The binder covered a patch of strands, loops and a little helix on a DUF2958 domain-containing protein from Alphaproteobacteria, a surface where aromatic and aliphatic side chains lie beside acidic ones. Every structure and effect on binding described here was computed, not measured.

Target sequence: MQLVTAEILERLKLNNATKEGDHAPVVKFFTPWANATWLIVDIDKDDEDMMFGLCDLGLGEPELGYVLLSDLEDIRGPDDQHIERDLHFRGEHPISVYAHEARRARRVVAGD

Starting binder, 85 residues: MDERELEKELYRDIYSYLKTVFPILFERGGAKIVEDFIEEYLEEVKDAIKKAKSEDELREAIEILRDKIIHRLFAYSLKNGLIPQ

This is the structural model for those sequences.
Amino acid sequence: MQLVTAEILERLKLNNATKEGDHAPVVKFFTPWANATWLIVDIDKDDEDMMFGLCDLGLGEPELGYVLLSDLEDIRGPDDQHIERDLHFRGEHPISVYAHEARRARRVVAGD
Amino acid sequence: MDERELEKELYRDIYSYLKTVFPILFERGGAKIVEDFIEEYLEEVKDAIKKAKSEDELREAIEILRDKIIHRLFAYSLKNGLIPQ
Repeated sequence: MQLVTAEILERLKLNNATKEGDHAPVVKFFTPWANATWLIVDIDKDDEDMMFGLCDLGLGEPELGYVLLSDLEDIRGPDDQHIERDLHFRGEHPISVYAHEARRARRVVAGD
Repeated sequence: MDERELEKELYRDIYSYLKTVFPILFERGGAKIVEDFIEEYLEEVKDAIKKAKSEDELREAIEILRDKIIHRLFAYSLKNGLIPQ
């Protein structure tokens, strides 16, 4: 499955243009075989591999940070599973709200 | 600060950070795995120090590099069955 479509890329670049804003995440990625979740807010205007968002690796330490799209595309689980995009996800809050709740819960809380 | 002392400080900082985020890798023989990734990280940080034109630029570069090593360690760990599901 394509993690970042052309439409998603456009939205991520628009958020990057106002980097100081508290944007809602555009897309959610997750590991179907584990408990990792990423809520991506923006992508660098000059490097379409450099994403920024709320990163929860399933280790109890969700944090805002950078992640490379190519790194996520290369991750494999058992039986050659891939990271997936949550097709039901809608970013209903600014990323700061998700980050605050995740820090309290020690995991991303964004649908399933 | 001389280069050798700076490198020791950078090593201690990233080692402590990784141990906080990835404690499971430090429980069993994982120190060797982490060392290879730390060596690459240190080389990238030294390059960032040479290229950065301000303290803010350096700080941002280091944040990016810290996030990269975390995700690379995570990917390696998942691929090699080092993280329980």

The minibinder's third helix made most of the starting contacts, running from the target's Met50 and Tyr66 past Trp38 to Trp33. Its first helix and the following loop reached the target's Glu63 and Leu59. Each step was made on, and compared with, the baseline, meaning the best design up to then.

## Step 1: position 63

Swapping the binder's Glu63 to Ala left predicted binding about the same. Neither side chain made steady contact with the target from this third-helix position, so there was probably little to lose. Glu63 stayed.

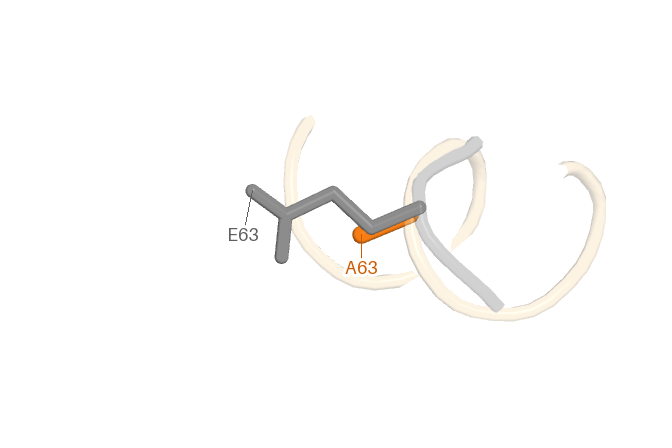
The binder's Glu63 to Ala, with no target residue near enough to draw; close-ups show old side chains in gray, new ones in orange and target residues in blue. Only one of the repeated predictions is pictured each time, with dashes for its possible hydrogen bonds; the text follows the consensus of the predictions, so the two can differ.

## Step 2: position 68

With the binder's Lys68 swapped to Leu, the design was predicted to outbind the baseline. Lysine had lain against the target's Leu68, and leucine reached from the third helix to its Val67 as well. A branched hydrocarbon plausibly suited these greasy neighbors better. This became the baseline.

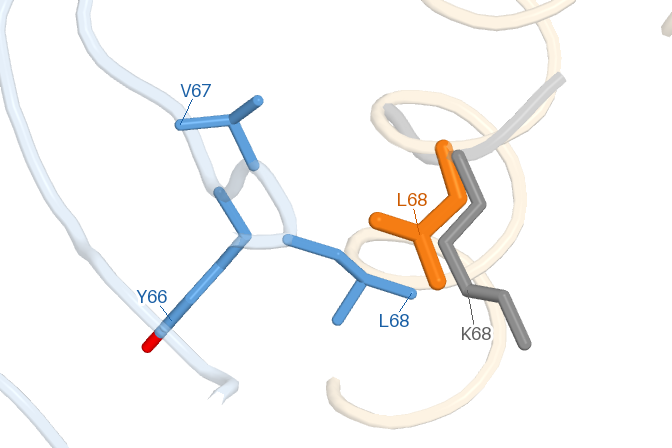
The binder's Lys68 to Leu, beside the target's Tyr66, Val67 and Leu68.

## Step 3: positions 60, 64 and 74

Three swaps in the binder's third helix, Glu60 to Leu, Ile64 to Trp and Phe74 to Ile, brought a large predicted loss. Glu60 had only grazed the target's Tyr66, but Ile64 had rested on its Met50 and Tyr66, and Phe74 on its Ala36, Trp38 and Leu57. The variant could not be placed reliably. Reshaping both hydrophobic contacts may have spoiled the fit, and the swaps were dropped.

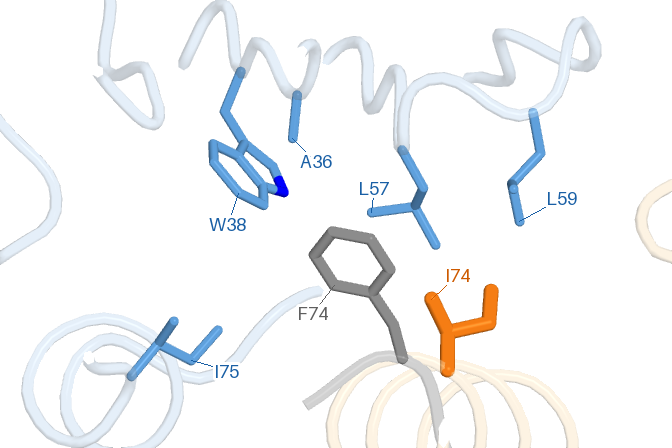
The binder's Phe74 to Ile, laid onto the earlier pose near the target's Ala36, Trp38 and Leu57.

## Step 4: positions 64, 67 and 85

The model gave much weaker binding for the binder's Ile64 to Glu, Asp67 to Phe and Gln85 to Met. No dependable pose emerged. Glu64 put charge where isoleucine had met the target's Met50 and Tyr66, and Phe67 could not repeat aspartate's hydrogen bond to that tyrosine's backbone. Either seems a likelier cause than losing the terminal glutamine's glancing touch on the target's Trp33. None was kept.

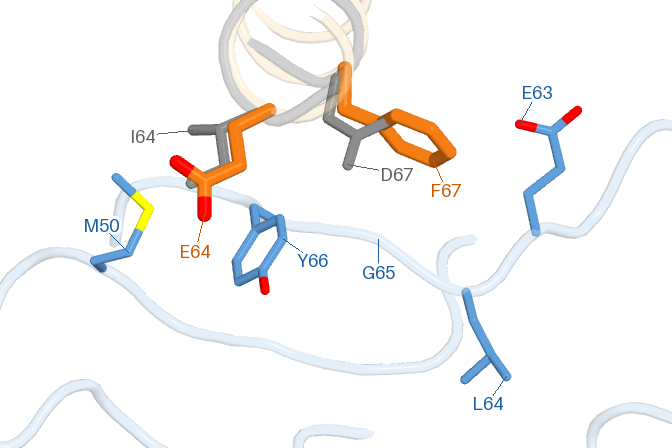
The binder's Asp67 to Phe and Ile64 to Glu, near the target's Met50, Gly65 and Tyr66.

## Step 5: positions 22, 68 and 78

Carrying Phe22 to Tyr, Leu68 to Tyr and Leu78 to Phe, the binder fell far below the baseline in the prediction. Its loop residue Phe22 had contacted the target's Leu59, its Leu68 the target's Val67 and Leu68, and its Leu78 had brushed Trp33 and Ile75. Each replacement was larger, so crowding is conceivable, but the pose was too uncertain to tell. The baseline stood.

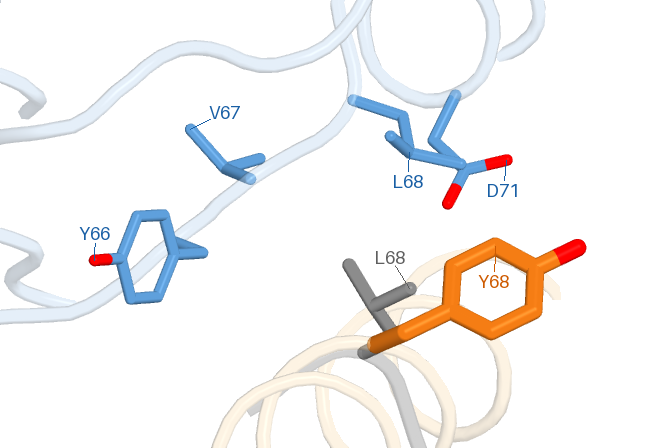
The binder's Leu68 to Tyr, near the target's Val67, Leu68 and Asp71.

## Step 6: position 72

The binder's Arg72 to His, in the third helix, cost it predicted affinity. Arginine's salt bridge with the target's Asp71 became a hydrogen bond. Histidine is shorter and mostly uncharged, so it probably offered that carboxylate less attraction from here. Arg72 was retained.

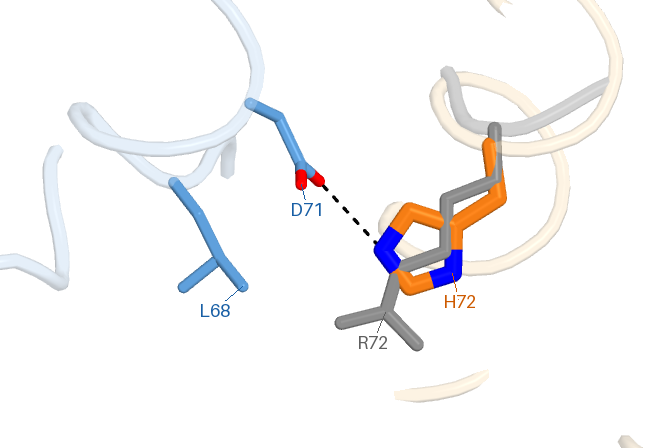
The binder's Arg72 to His, beside the target's Leu68 and Asp71.

## Step 7: positions 67, 72 and 74

For the binder's Asp67 to Tyr, Arg72 to Met and Phe74 to Leu, modelled binding dropped sharply. The swaps removed the carboxylate bonded to the target's Tyr66 backbone, the charge paired with its Asp71, and the ring against its Ala36, Trp38 and Leu57. Any of these might explain why no trustworthy pose was found. All were discarded.

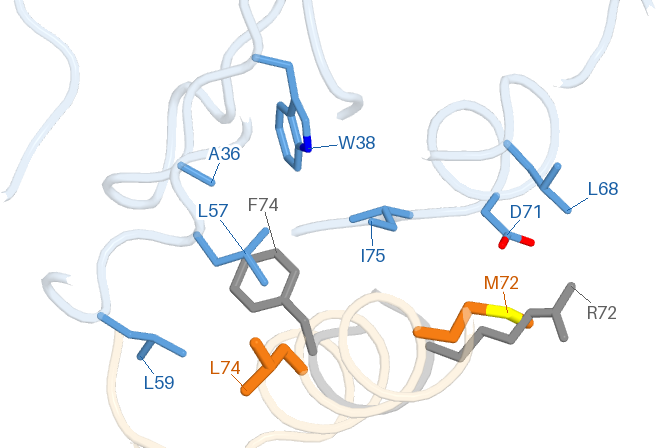
The binder's Phe74 to Leu and Arg72 to Met, laid onto the earlier pose near the target's Trp38, Leu57 and Asp71.

## Step 8: position 78

With Leu78 swapped to Ser, the binder was expected to hold the target more tightly. Leucine, late in the third helix, had only skimmed the target's Trp33 and Ile75. Serine hydrogen-bonded to Trp33 and the Arg76 backbone, while the binder's Phe74 gained contact with the target's Thr31. A small hydroxyl apparently used polar groups that leucine could not. Ser78 joined the baseline.

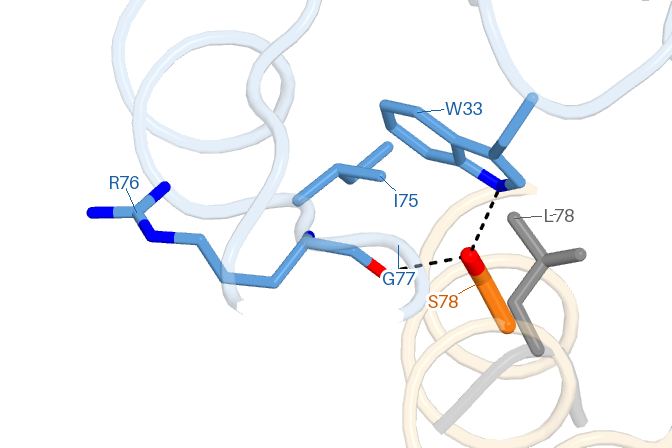
The binder's Leu78 to Ser, beside the target's Trp33, Ile75 and Arg76.

## Step 9: position 18

Changing the binder's Leu18 to Gly meant a loss of computed affinity. Neither residue steadily touched the target, although the binder's Asp67 now lay near the like-charged target Glu63. Glycine favors helices poorly and may have loosened the first helix, an indirect effect the contacts cannot confirm. Leu18 stayed.

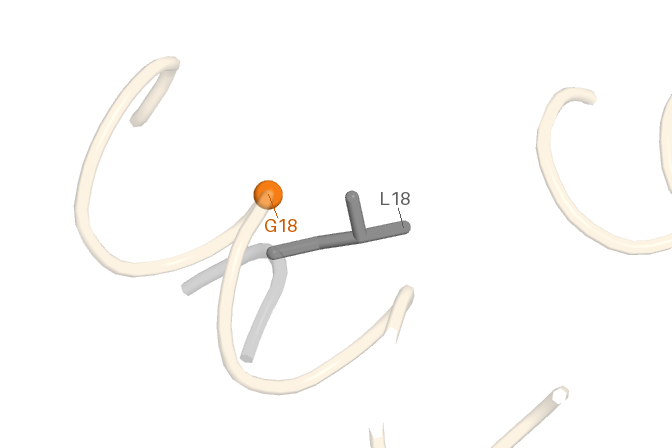
The binder's Leu18 to Gly, with no target residue close enough to show.

## Step 10: positions 60, 68 and 78

The prediction for the binder's Glu60 to Arg, Leu68 to His and Ser78 to Val was far weaker binding. Arg60 formed a salt bridge with the target's Asp44, and His68 traded contact with its Val67 for a hydrogen bond to its Asp71. Val78 touched the target's Trp33 but lacked serine's hydrogen bonds. The binder's Arg72 also lost its salt bridge, and its Phe74 left the target's Thr31. The new polar contacts apparently did not cover these losses, and the set was dropped.

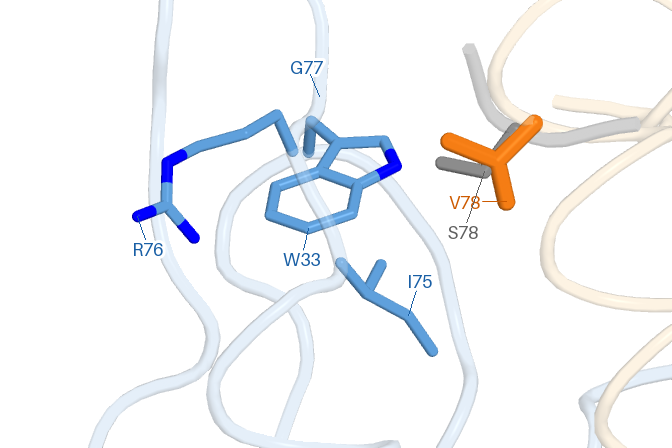
The binder's Ser78 to Val, beside the target's Trp33, Ile75 and Arg76.

## Step 11: positions 22, 72 and 74

With Phe22 to Trp, Arg72 to Lys and Phe74 to Ile, the binder's predicted affinity fell steeply. Its placement became uncertain. Lysine preserved the charge facing the target's Asp71, but tryptophan enlarged the ring at the target's Leu59, and isoleucine replaced one that had spanned Thr31, Ala36, Trp38, Leu57 and Ile75. Losing that ring was a plausible cause, though not an isolated one. Nothing was carried forward.

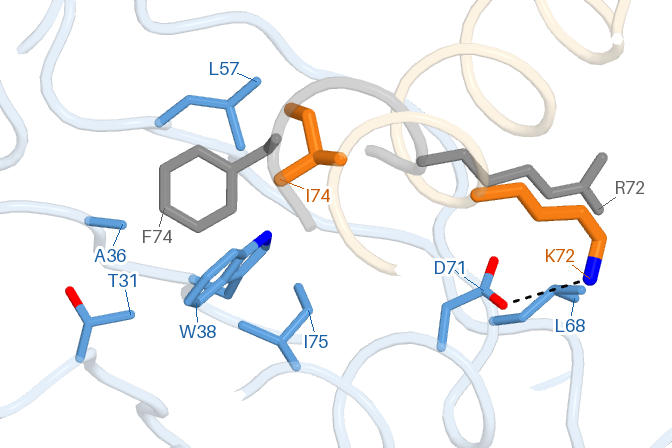
The binder's Phe74 to Ile and Arg72 to Lys, near the target's Trp38, Leu57 and Asp71.

## Step 12: positions 17, 64 and 68

Together, the binder's Tyr17 to Lys, Ile64 to Val and Leu68 to His gave a predicted gain. In the first helix, Lys17 replaced a hydrogen bond to the target's Glu63 with a salt bridge. Val64 still met the target's Met50 and Tyr66, and His68 lay on its Leu68 while hydrogen-bonding to Asp71. The binder's Thr20 and Glu63 reached the target's Glu61 and Tyr66, respectively, though Arg72 lost its salt bridge.

Better pairing with the target's acids may have helped, but no single swap can take credit, and His68 had also featured in step 10. All three entered the baseline.

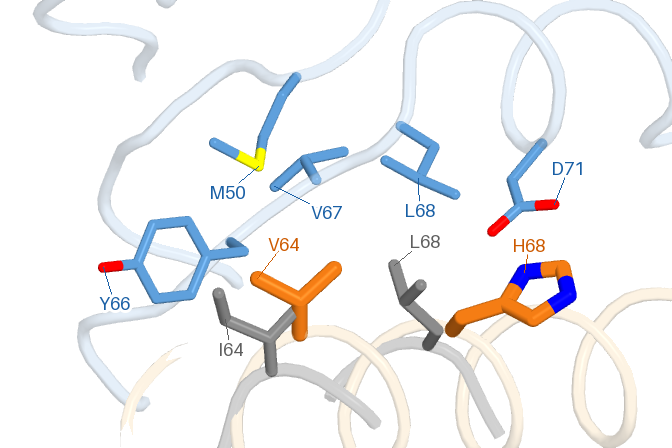
The binder's Leu68 to His and Ile64 to Val, near the target's Met50, Tyr66, Leu68 and Asp71.

## Step 13: position 68

The model returned weaker binding for the binder's His68 to Tyr. Tyrosine lay against the target's Leu68 and Asp71 without histidine's hydrogen bond, and neighboring contacts shifted. Since leucine had served without that bond too, the longer ring's fit may also have mattered. His68 remained.

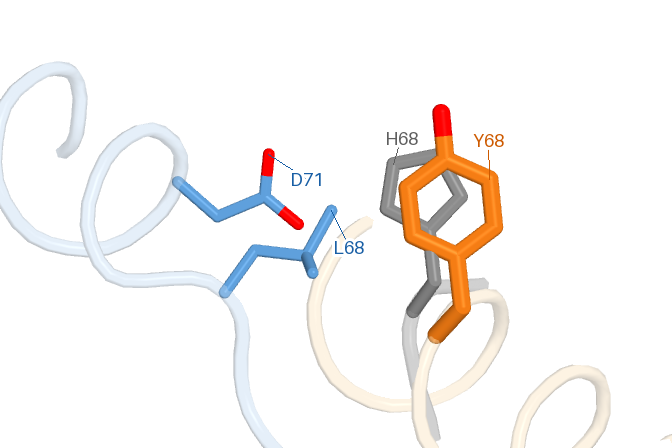
The binder's His68 to Tyr, beside the target's Leu68 and Asp71.

## Step 14: position 79

With Lys79 swapped to Tyr, the binder roughly matched the baseline in modelled binding. Both side chains only grazed the target's Arg76 from the end of the third helix, probably too lightly for charge or aromaticity to matter. Lys79 was left in place.

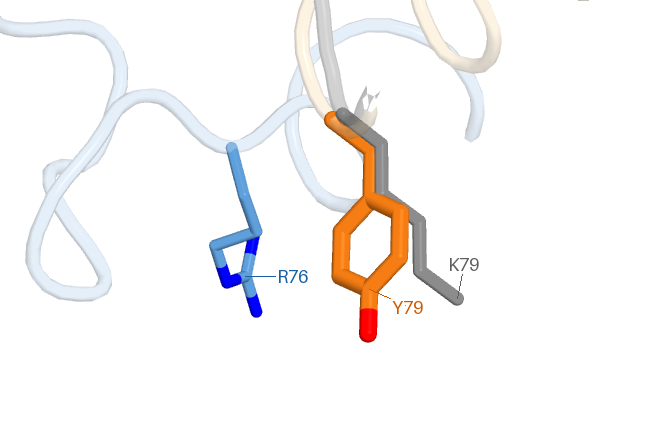
The binder's Lys79 to Tyr, near the target's Arg76.

## Step 15: positions 63, 64 and 74

The binder's Glu63 to Met, Val64 to Phe and Phe74 to Ile led to a large computed loss. Its Glu63 and Val64 had both leaned on the target's Tyr66, and Phe74 on the patch around Leu57 and Ile75. No reliable pose remained. As in step 3, adding bulk at 64 while removing the ring at 74 may have upset the helix's seating. The baseline was unchanged.

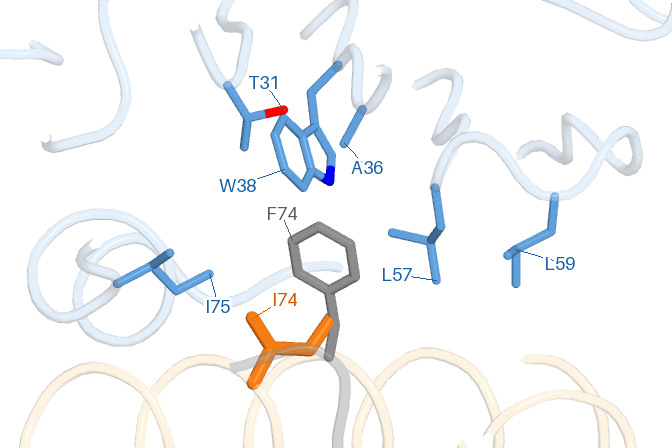
The binder's Phe74 to Ile, among the target's Thr31, Ala36, Leu57 and Ile75.

## Step 16: position 71

For the binder's His71 to Arg, the model predicted much poorer binding. In the middle of the third helix, histidine had hydrogen-bonded to the target's Trp38 and nestled against Trp38, Val67 and Asp71. This swap alone left the complex without a convincing pose, suggesting that a long, charged chain could not replace the compact ring, even with an acid nearby. His71 was kept.

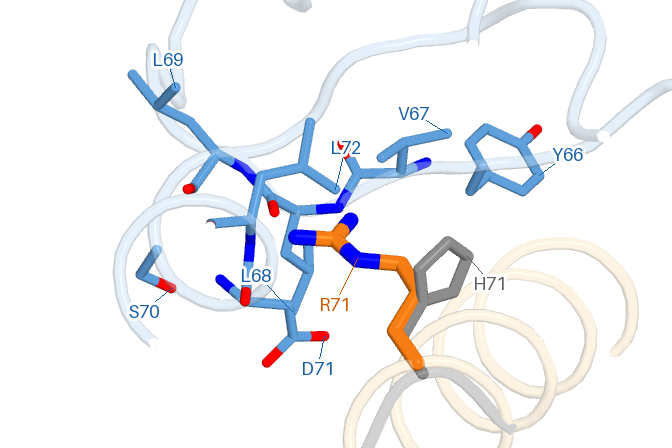
The binder's His71 to Arg, laid onto the earlier pose near the target's Val67, Asp71 and Leu72.

## Step 17: positions 20, 26 and 51

With Thr20 to Arg, Phe26 to Arg and Lys51 to Glu, the binder was predicted to surpass the baseline. Arg20, in the first helix, kept threonine's contact with the target's Glu61 and added a salt bridge. Position 26, in a loop, and position 51, in the second helix, made no steady target contact before or after. The new charge pair is the simplest explanation, though it was not tested alone. All three were adopted.

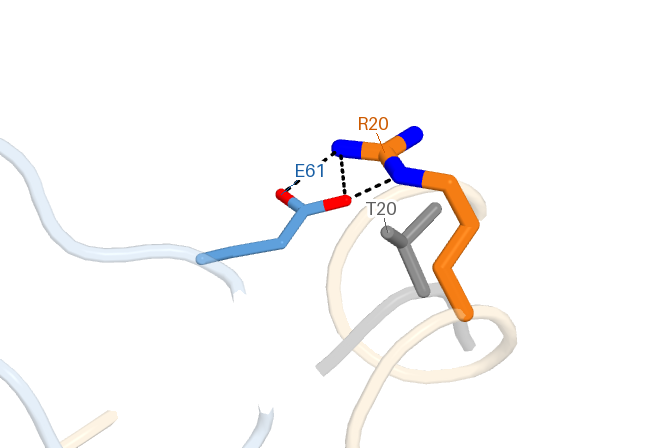
The binder's Thr20 to Arg, beside the target's Glu61.

## Step 18: positions 64, 68 and 78

Swapping the binder's Val64 to Ile, His68 to Lys and Ser78 to Leu produced a large drop in predicted affinity. These starting residues regained contact between position 64 and the target's Met50, and the binder's Arg72 again paired with the target's Asp71. But Lys68 made no hydrogen bond to Asp71, and Leu78 lost those to the target's Trp33 and Arg76 backbone. The missing bonds plausibly outweighed the gains, and the swaps were not kept.

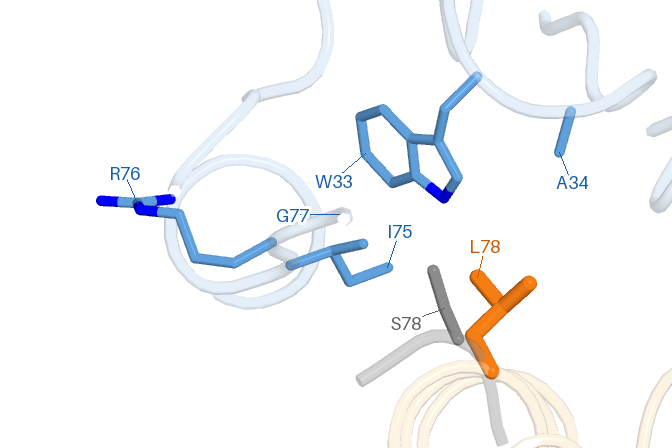
The binder's Ser78 to Leu, near the target's Trp33, Ala34, Ile75 and Arg76.

## The resulting design

The best design came from step 17, with a confidently modelled interface and far better predicted binding than the start. It differed by Lys17, Arg20, Arg26, Glu51, Val64, His68 and Ser78.

Final binder: MDERELEKELYRDIYSKLKRVFPILRERGGAKIVEDFIEEYLEEVKDAIKEAKSEDELREAIEVLRDHIIHRLFAYSSKNGLIPQ

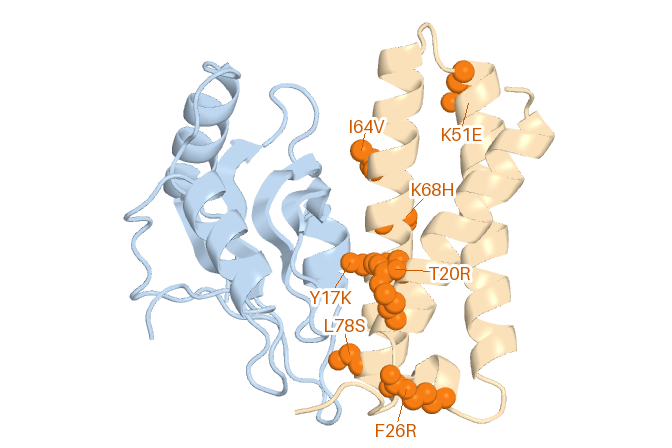
The final complex, with the target pale blue, the binder pale orange and side chains that differ from the start as orange spheres.

## What the target wants

The predictions favor a helix with histidine at binder position 71, hydrogen-bonded to the target's Trp38, and serine at 78, bonded to its Trp33 and Arg76 backbone. Single swaps support both. Between them, they favor phenylalanine at 74 against the target's Thr31, Ala36, Leu57 and Ile75. Every variant lacking it lost heavily in the model, although each carried other swaps.

Along the target's Tyr66, the model preferred a modest aliphatic residue at binder position 64 and an aspartate at 67 to engage the backbone, again on evidence from combined swaps. At binder position 68, leucine beat lysine and histidine beat tyrosine, suggesting a medium-sized side chain that covers the target's Leu68 and, if possible, bonds to Asp71. The target's Glu61 and Glu63 appear to welcome positive charge, supplied by the binder's Lys17, Arg20 and Arg66, while the binder's Phe22 covers the target's Leu57 and Leu59.

The predictions argue against arginine at binder position 71, tyrosine at 68, hydrophobic replacements for Ser78 and glycine at 18, and against histidine at 72 while arginine there pairs with the target's Asp71. More tentatively, they disfavor aromatic or acidic side chains at 64.